Client: This site mixes exposed aromatic and aliphatic side chains with charged ones. How does a binder cover the greasy parts without stranding a charge? The target is a bacterial glutamine amidotransferase domain-containing protein.

Target sequence: MNDQPIKIAILDSVPKFHWRDDNNITDGEKFVSLLEPENINAKFDIFYVSEYEFPNNIESYDGYLLTGSPVSVHDDYDWIKMLSDFIGKANNKNKPIVGVCFGHQLIAKYFGGVVGNNEKGWMIGNFPLEIEINFPWMKKKVNTTDLYHFNKERVIKLPEGAISFASSEDYPYYAYTIGDNIVCLQGHPEQPKRAMYNFLEVTKAVLSEKDIEKANSCIGSGKSNSVVWAQWIMDFFGSHFPPKN

Starting minibinder: MKLEDFEITDSTTTEDVVKFFREFISENKEFEEDFAEVKKLFDELFERHKDNNPKKLFKFASALYFVIKATRR

Consultant: It needs nonpolar packing with polar partners in the right places, and here its third helix supplies most of the contacts. All structures and binding changes we discuss come from computer prediction, with no laboratory measurement.

Client: Take H to N at position 49, K to R at 55 and T to E at 71.

Consultant: Binder H49 hydrogen-bonds to target E201, K55 rests against target D21, and T71 hydrogen-bonds to target W122. The modelled interface improves, making this mutant the running best. N49 and E71 preserve those hydrogen bonds, while R55 only grazes target N24. E71 adds a salt bridge to target K152 and packing on V206, which may help, though the replacements share the credit.

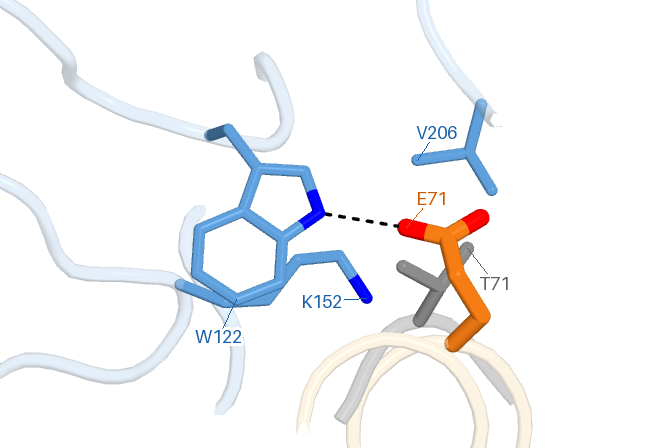
T to E at position 71 beside target W122, K152 and V206, with old side chains gray, new ones orange and target residues blue. Each close-up shows one of several predicted models, with close polar atoms joined by dashes; the description keeps to bonds found in a majority of the models.

Client: What about L to I at position 45, A to F at 63 and F to V at 66?

Consultant: Binder L45 skims target E201 and V202, A63 meets V202, and F66 covers F17, H18, P70 and V71. The mutant is predicted to impair binding. I45 packs on V202 and F63 reaches H18, P70 and F199 as well, but V66 retains only P70. The relocated ring apparently fails to compensate.

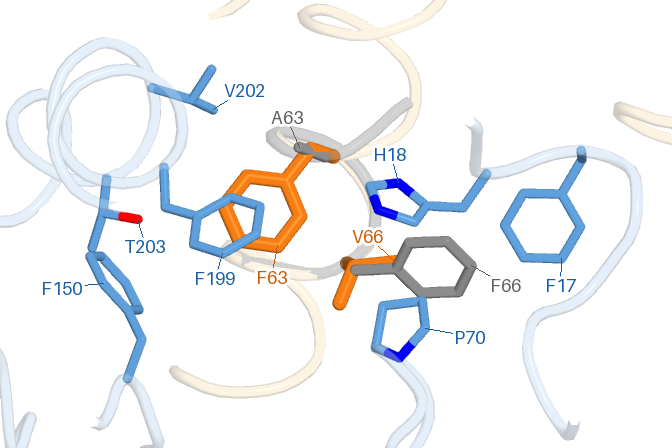
F to V at position 66 and A to F at 63, with target F17, H18, P70 and F199.

Client: And K to Y at position 59, F to L at 66 and E to N at 71?

Consultant: Binder K59 hydrogen-bonds to target H18's backbone and touches R20 and D21; F66 and E71 sit as described. Predicted binding is essentially unchanged, so the running best stays. Y59 lies along target H18 and R20 through D22, L66 loses only V71, and N71 still bonds to W122. The K152 salt bridge may be dispensable.

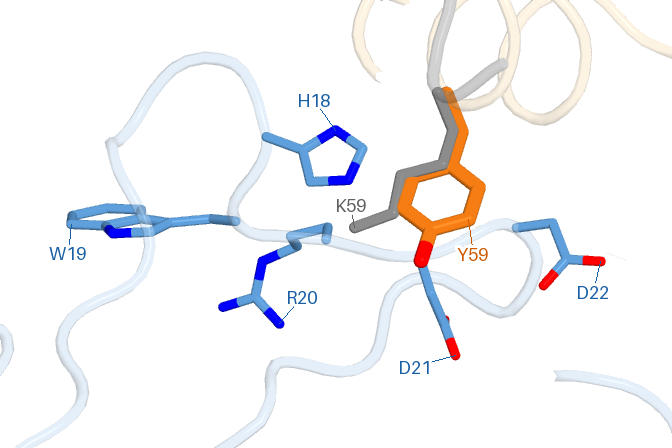
K to Y at position 59, with target H18, R20, D21 and D22.

Client: Consider F to I at position 58, V to T at 67 and E to I at 71.

Consultant: Binder F58 touches target F17, V67 nestles against W122, F199 and V206, and E71 bonds to W122 and K152. The modelled interface deteriorates sharply. I58 hardly reaches F17, T67 brings a hydroxyl into greasy surroundings, and I71 cannot hydrogen-bond. Any of these could contribute, as could binder R48 losing its grip on target E201.

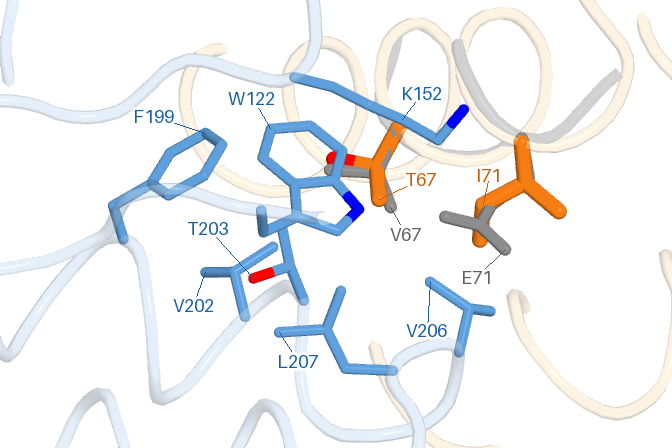
V to T at position 67 and E to I at 71, with target W122, K152, F199 and V206.

Client: How about K to M at position 56, L to S at 64 and F to L at 66?

Consultant: Binder K56 forms a salt bridge with target D22, L64 packs on V202, and F66 covers the F17 patch. This is predicted to impair binding severely. M56 cannot pair charges, S64 nearly leaves V202, and L66 keeps just F17 and P70. Since L66 appears in a neutral mutant too, I suspect the other replacements more.

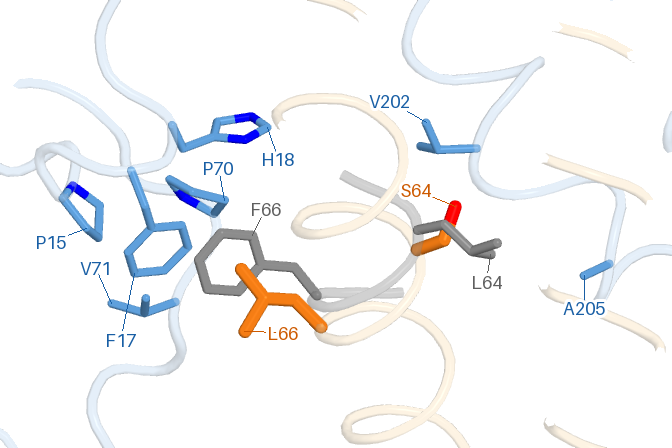
F to L at position 66 and L to S at 64, with target F17, P70 and V202.

Client: Suppose we take L to M at position 3, L to Q at 45 and V to Y at 67?

Consultant: Binder L3 touches target F17, L45 skims E201 and V202, and V67 sits by W122, F199 and V206. The modelled interface deteriorates badly. M3 and Q45 change little in their contacts, but Y67 trades F199 and V206 for F150, V202 and T203. Its ring may be too bulky. Binder N49 also loses target E201.

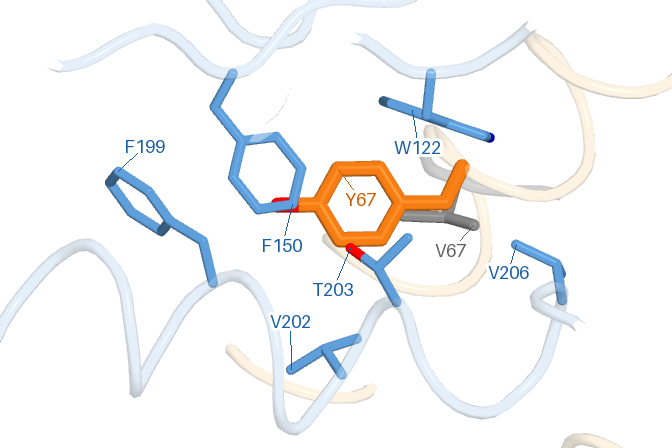
V to Y at position 67, with target W122, F150, F199 and V206.

Client: What of K to Y at position 59, A to G at 61 and A to T at 63?

Consultant: Binder K59 bonds to target H18's backbone, A61 has no steady partner, and A63 touches V202. The mutant is predicted to improve binding and becomes the running best. Y59 packs on target H18 and D21, G61 stays out of contact, and T63 adds F199, perhaps filling a small gap. Binder R55 now hydrogen-bonds to target N24, while the K152 salt bridge disappears. No replacement's effect is isolated.

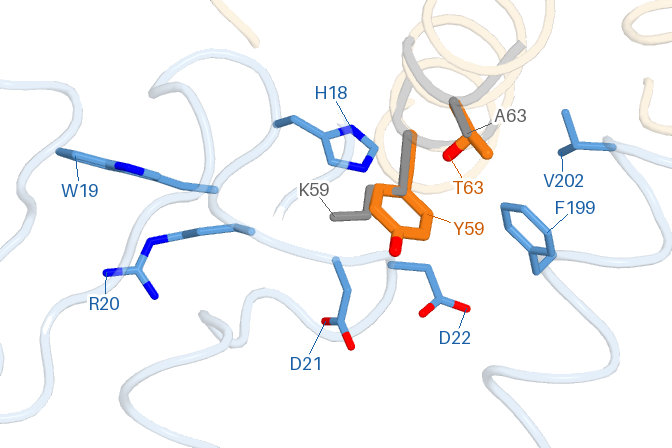
K to Y at position 59 and A to T at 63, with target H18, D21, F199 and V202.

Client: Then R to D at position 55, L to Y at 64 and R to E at 73?

Consultant: Binder R55 contacts target D22 and N24, and L64 packs on V202. R73 touches target S72, pairs with D75 and bonds through its backbone to N117. The modelled interface deteriorates drastically, leaving no reliable placement and no contacts to interpret. Both charge reversals would put acids near target acids, so repulsion is plausible.

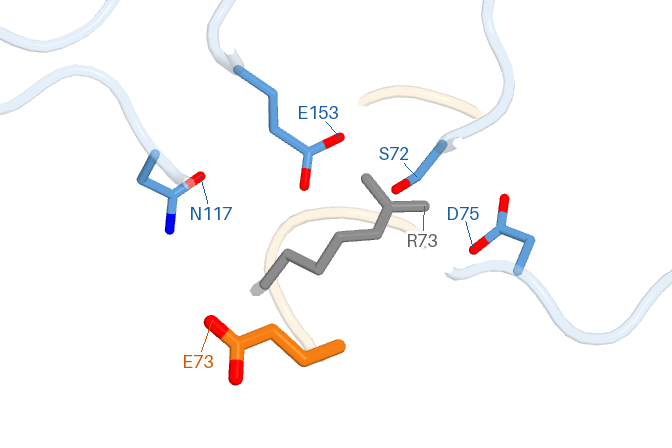
R to E at position 73, overlaid on the earlier pose, with target S72, D75 and N117.

Client: Try L to F at position 64, A to G at 70 and R to P at 73.

Consultant: Binder L64 meets target V202, A70 packs on W122 with a backbone bond to K152, and R73 holds D75 and N117. These replacements are predicted to impair binding. F64 adds target A205, but G70 loses W122 and P73 has no steady contact. Proline lacks both a charge and a backbone NH, which probably loosens this end.

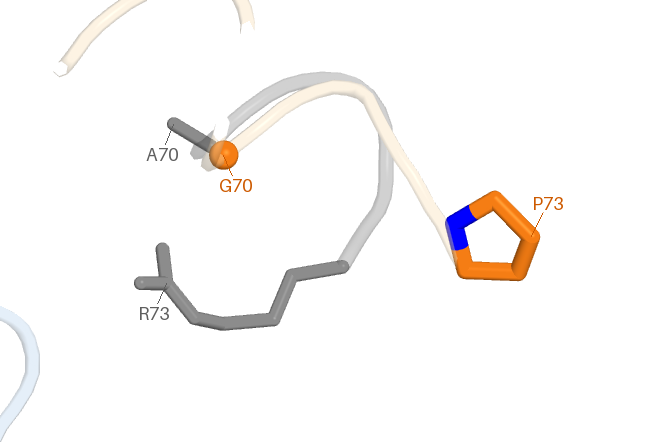
R to P at position 73 and A to G at 70, with the old binder overlaid on the new pose.

Client: What happens with E to V at position 4, N to E at 49 and F to I at 58?

Consultant: Binder E4 and F58 only brush target F17, while N49 hydrogen-bonds to E201. The modelled interface deteriorates greatly. V4 grazes target K16 and I58 packs on F17, but E49 loses E201, plausibly because the acids repel. Binder F66 also slips off target F17.

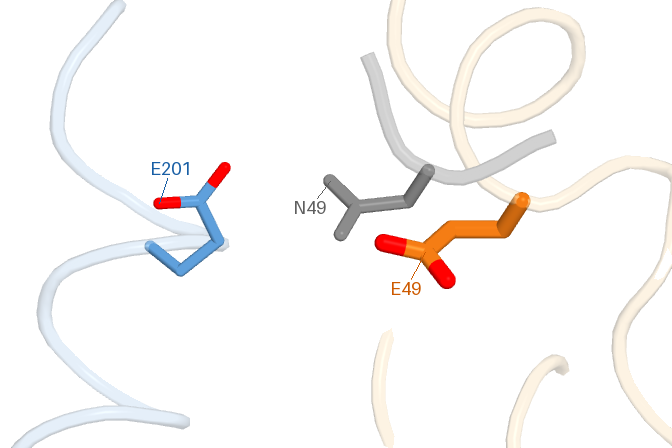
N to E at position 49, with target E201.

Client: And R to A at position 55, K to R at 56 and F to P at 60?

Consultant: Binder R55 and K56 engage target D22, with R55 also on N24; F60 lies across N198, E201 and V202. This mutant is predicted to impair binding heavily, and has no dependable pose. Proline likely distorts the third helix while removing a broad contact, and alanine gives up arginine's reach.

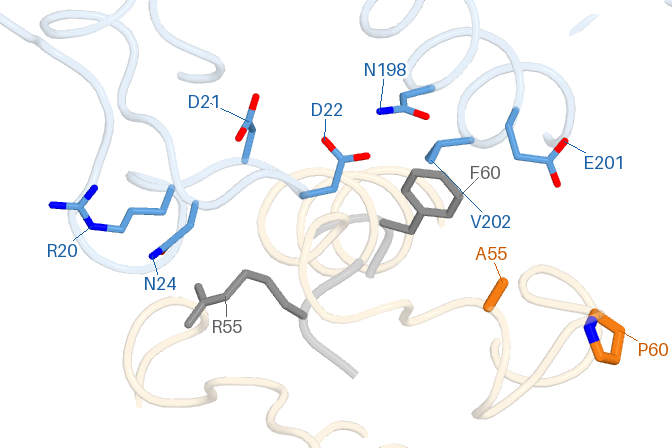
F to P at position 60 and R to A at 55, overlaid on the earlier pose, with target D22, N24, N198 and V202.

Client: How does F to Y at position 58 fare, with V to I at 67 and A to T at 70?

Consultant: Binder F58 brushes target F17, V67 contacts W122, F199, T203 and V206, and A70 meets W122 and K152. The modelled interface holds about level, and the running best stands. Y58 hydrogen-bonds to F17's backbone, I67 adds V202, and T70 packs on W122 and K152. Modest enlargement seems tolerated, without evident benefit.

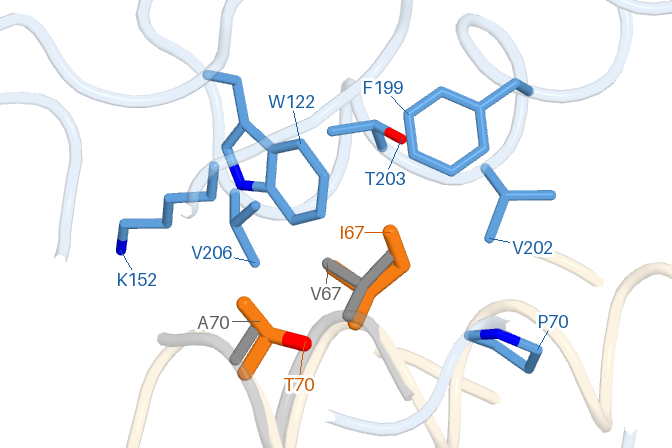
V to I at position 67 and A to T at 70, with target W122, K152, F199 and V202.

Client: Consider E to R at position 4, R to E at 55 and F to N at 60.

Consultant: Binder E4 grazes target F17, R55 engages D22 and N24, and F60 covers N198, E201 and V202. The modelled interface deteriorates so much that the binder's placement is uncertain. An acid near target D22 and the loss of the ring over V202 are both reasonable suspects.

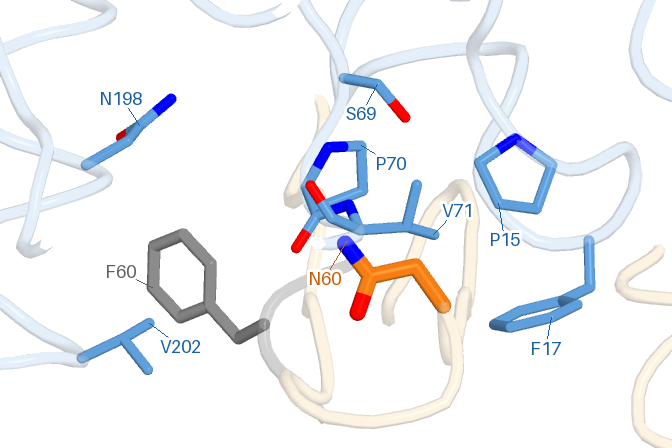
F to N at position 60, overlaid on the earlier pose, with target residues including N198 and V202.

Client: What about F to L at position 58, F to M at 60 and R to H at 73?

Consultant: Binder F58 skims target F17, F60 spans N198, E201 and V202, and R73 reaches S72, D75 and N117. The combination is predicted to impair binding. L58 has no steady contact, M60 loses N198, and H73 keeps only the backbone bond to N117. Histidine is probably too short and too weakly charged to pair with D75.

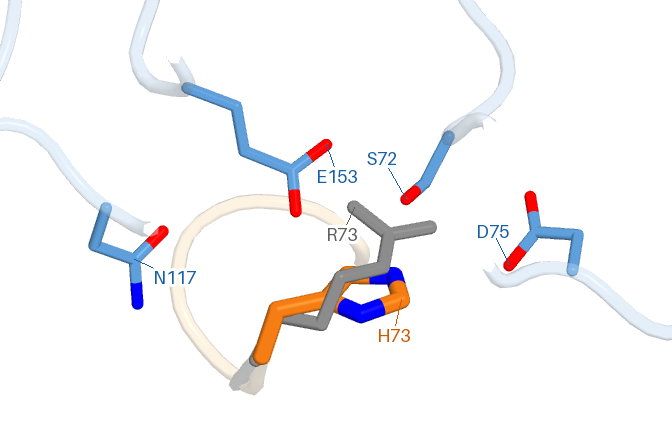
R to H at position 73, with target S72, D75 and N117.

Client: And L to N at position 3, L to H at 64 and F to N at 66?

Consultant: Binder L3 touches target F17, L64 touches V202, and F66 covers P15, F17, H18, P70 and V71. The modelled interface deteriorates profoundly, with no trustworthy pose. Polar side chains presumably cover these greasy surfaces poorly.

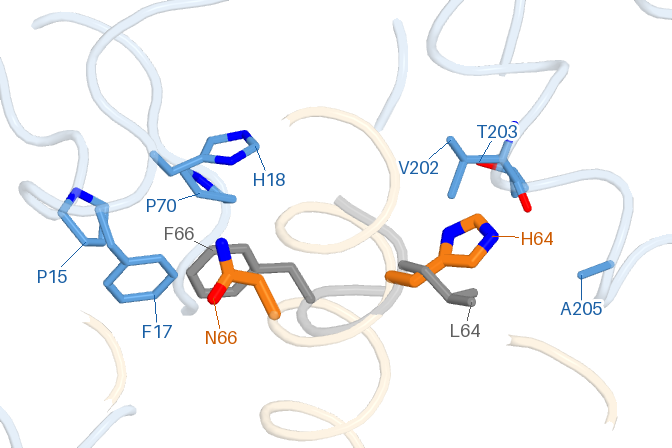
F to N at position 66 and L to H at 64, overlaid on the earlier pose, with target F17, P70 and V202.

Client: Take L to M at position 3, R to K at 48 and L to F at 64.

Consultant: Binder L3 meets target F17 and L64 meets V202. R48 binds both the side chain and backbone of target E201, close to K204. The mutant is predicted to impair binding. M3 and F64 keep their partners, but K48 loses E201 while remaining near the like-charged K204. Lysine apparently cannot reproduce arginine's branched bonding.

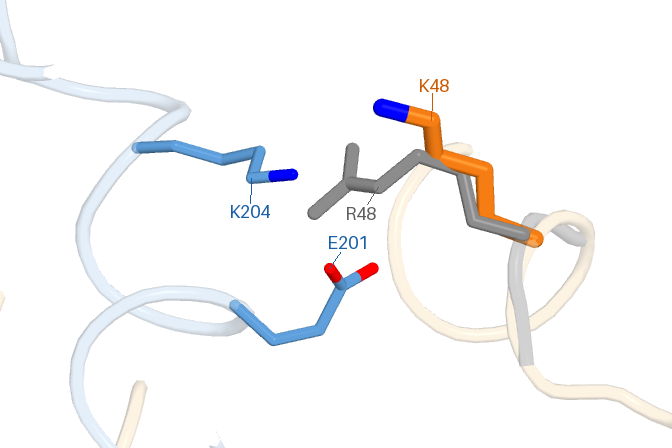
R to K at position 48, with target E201 and K204.

Client: What of T to S at position 63, E to F at 71 and R to Y at 73?

Consultant: Binder T63 packs on target F199 and V202, E71 bonds to W122 and touches V206, and R73 pairs with D75. The modelled interface deteriorates. S63 loses F199, F71 keeps only V206, and Y73 merely brushes N117. Lost packing and lost polar bonds may both contribute.

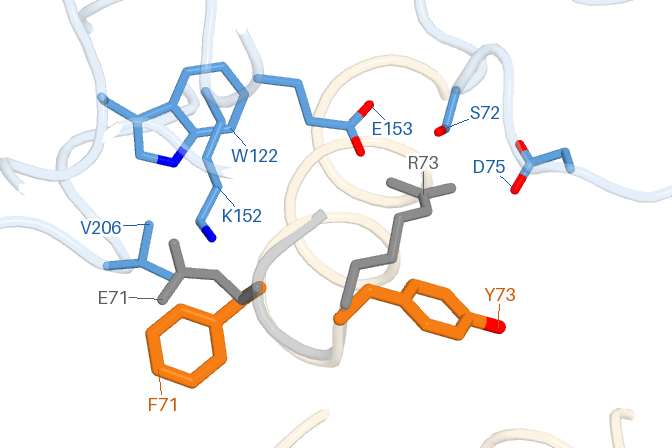
R to Y at position 73 and E to F at 71, with target D75, W122 and V206.

Client: Which design comes out best overall?

Consultant: The one carrying binder N49, R55, Y59, G61, T63 and E71. Its modelled interface is confident and far better than the starting one.

Final sequence: MKLEDFEITDSTTTEDVVKFFREFISENKEFEEDFAEVKKLFDELFERNKDNNPRKLFYFGSTLYFVIKAERR

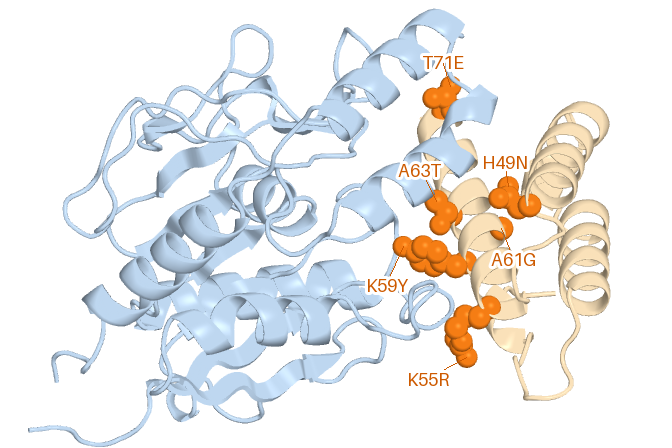
The final complex, with the target pale blue, the binder pale orange and side chains differing from the start as orange spheres.

Client: So what does this target want from a binder?

Consultant: The predictions favor a largely nonpolar helix face: F60 and L64 over target V202, a small branched T63 by F199, F66 on the F17 and P70 patch, and valine or isoleucine at 67 against W122. Around it, they favor binder R48 and a neutral hydrogen-bonding residue at 49 for target E201, R55 and K56 for the D22 loop, and R73 for D75. Position 71 appears to need a hydrogen bond to target W122 more than a charge.

They disfavor acids facing target acids, proline within the third helix, small polar residues at 60, 64 or 66, and a large ring at 67. Because the replacements come in groups, each individual preference remains an inference.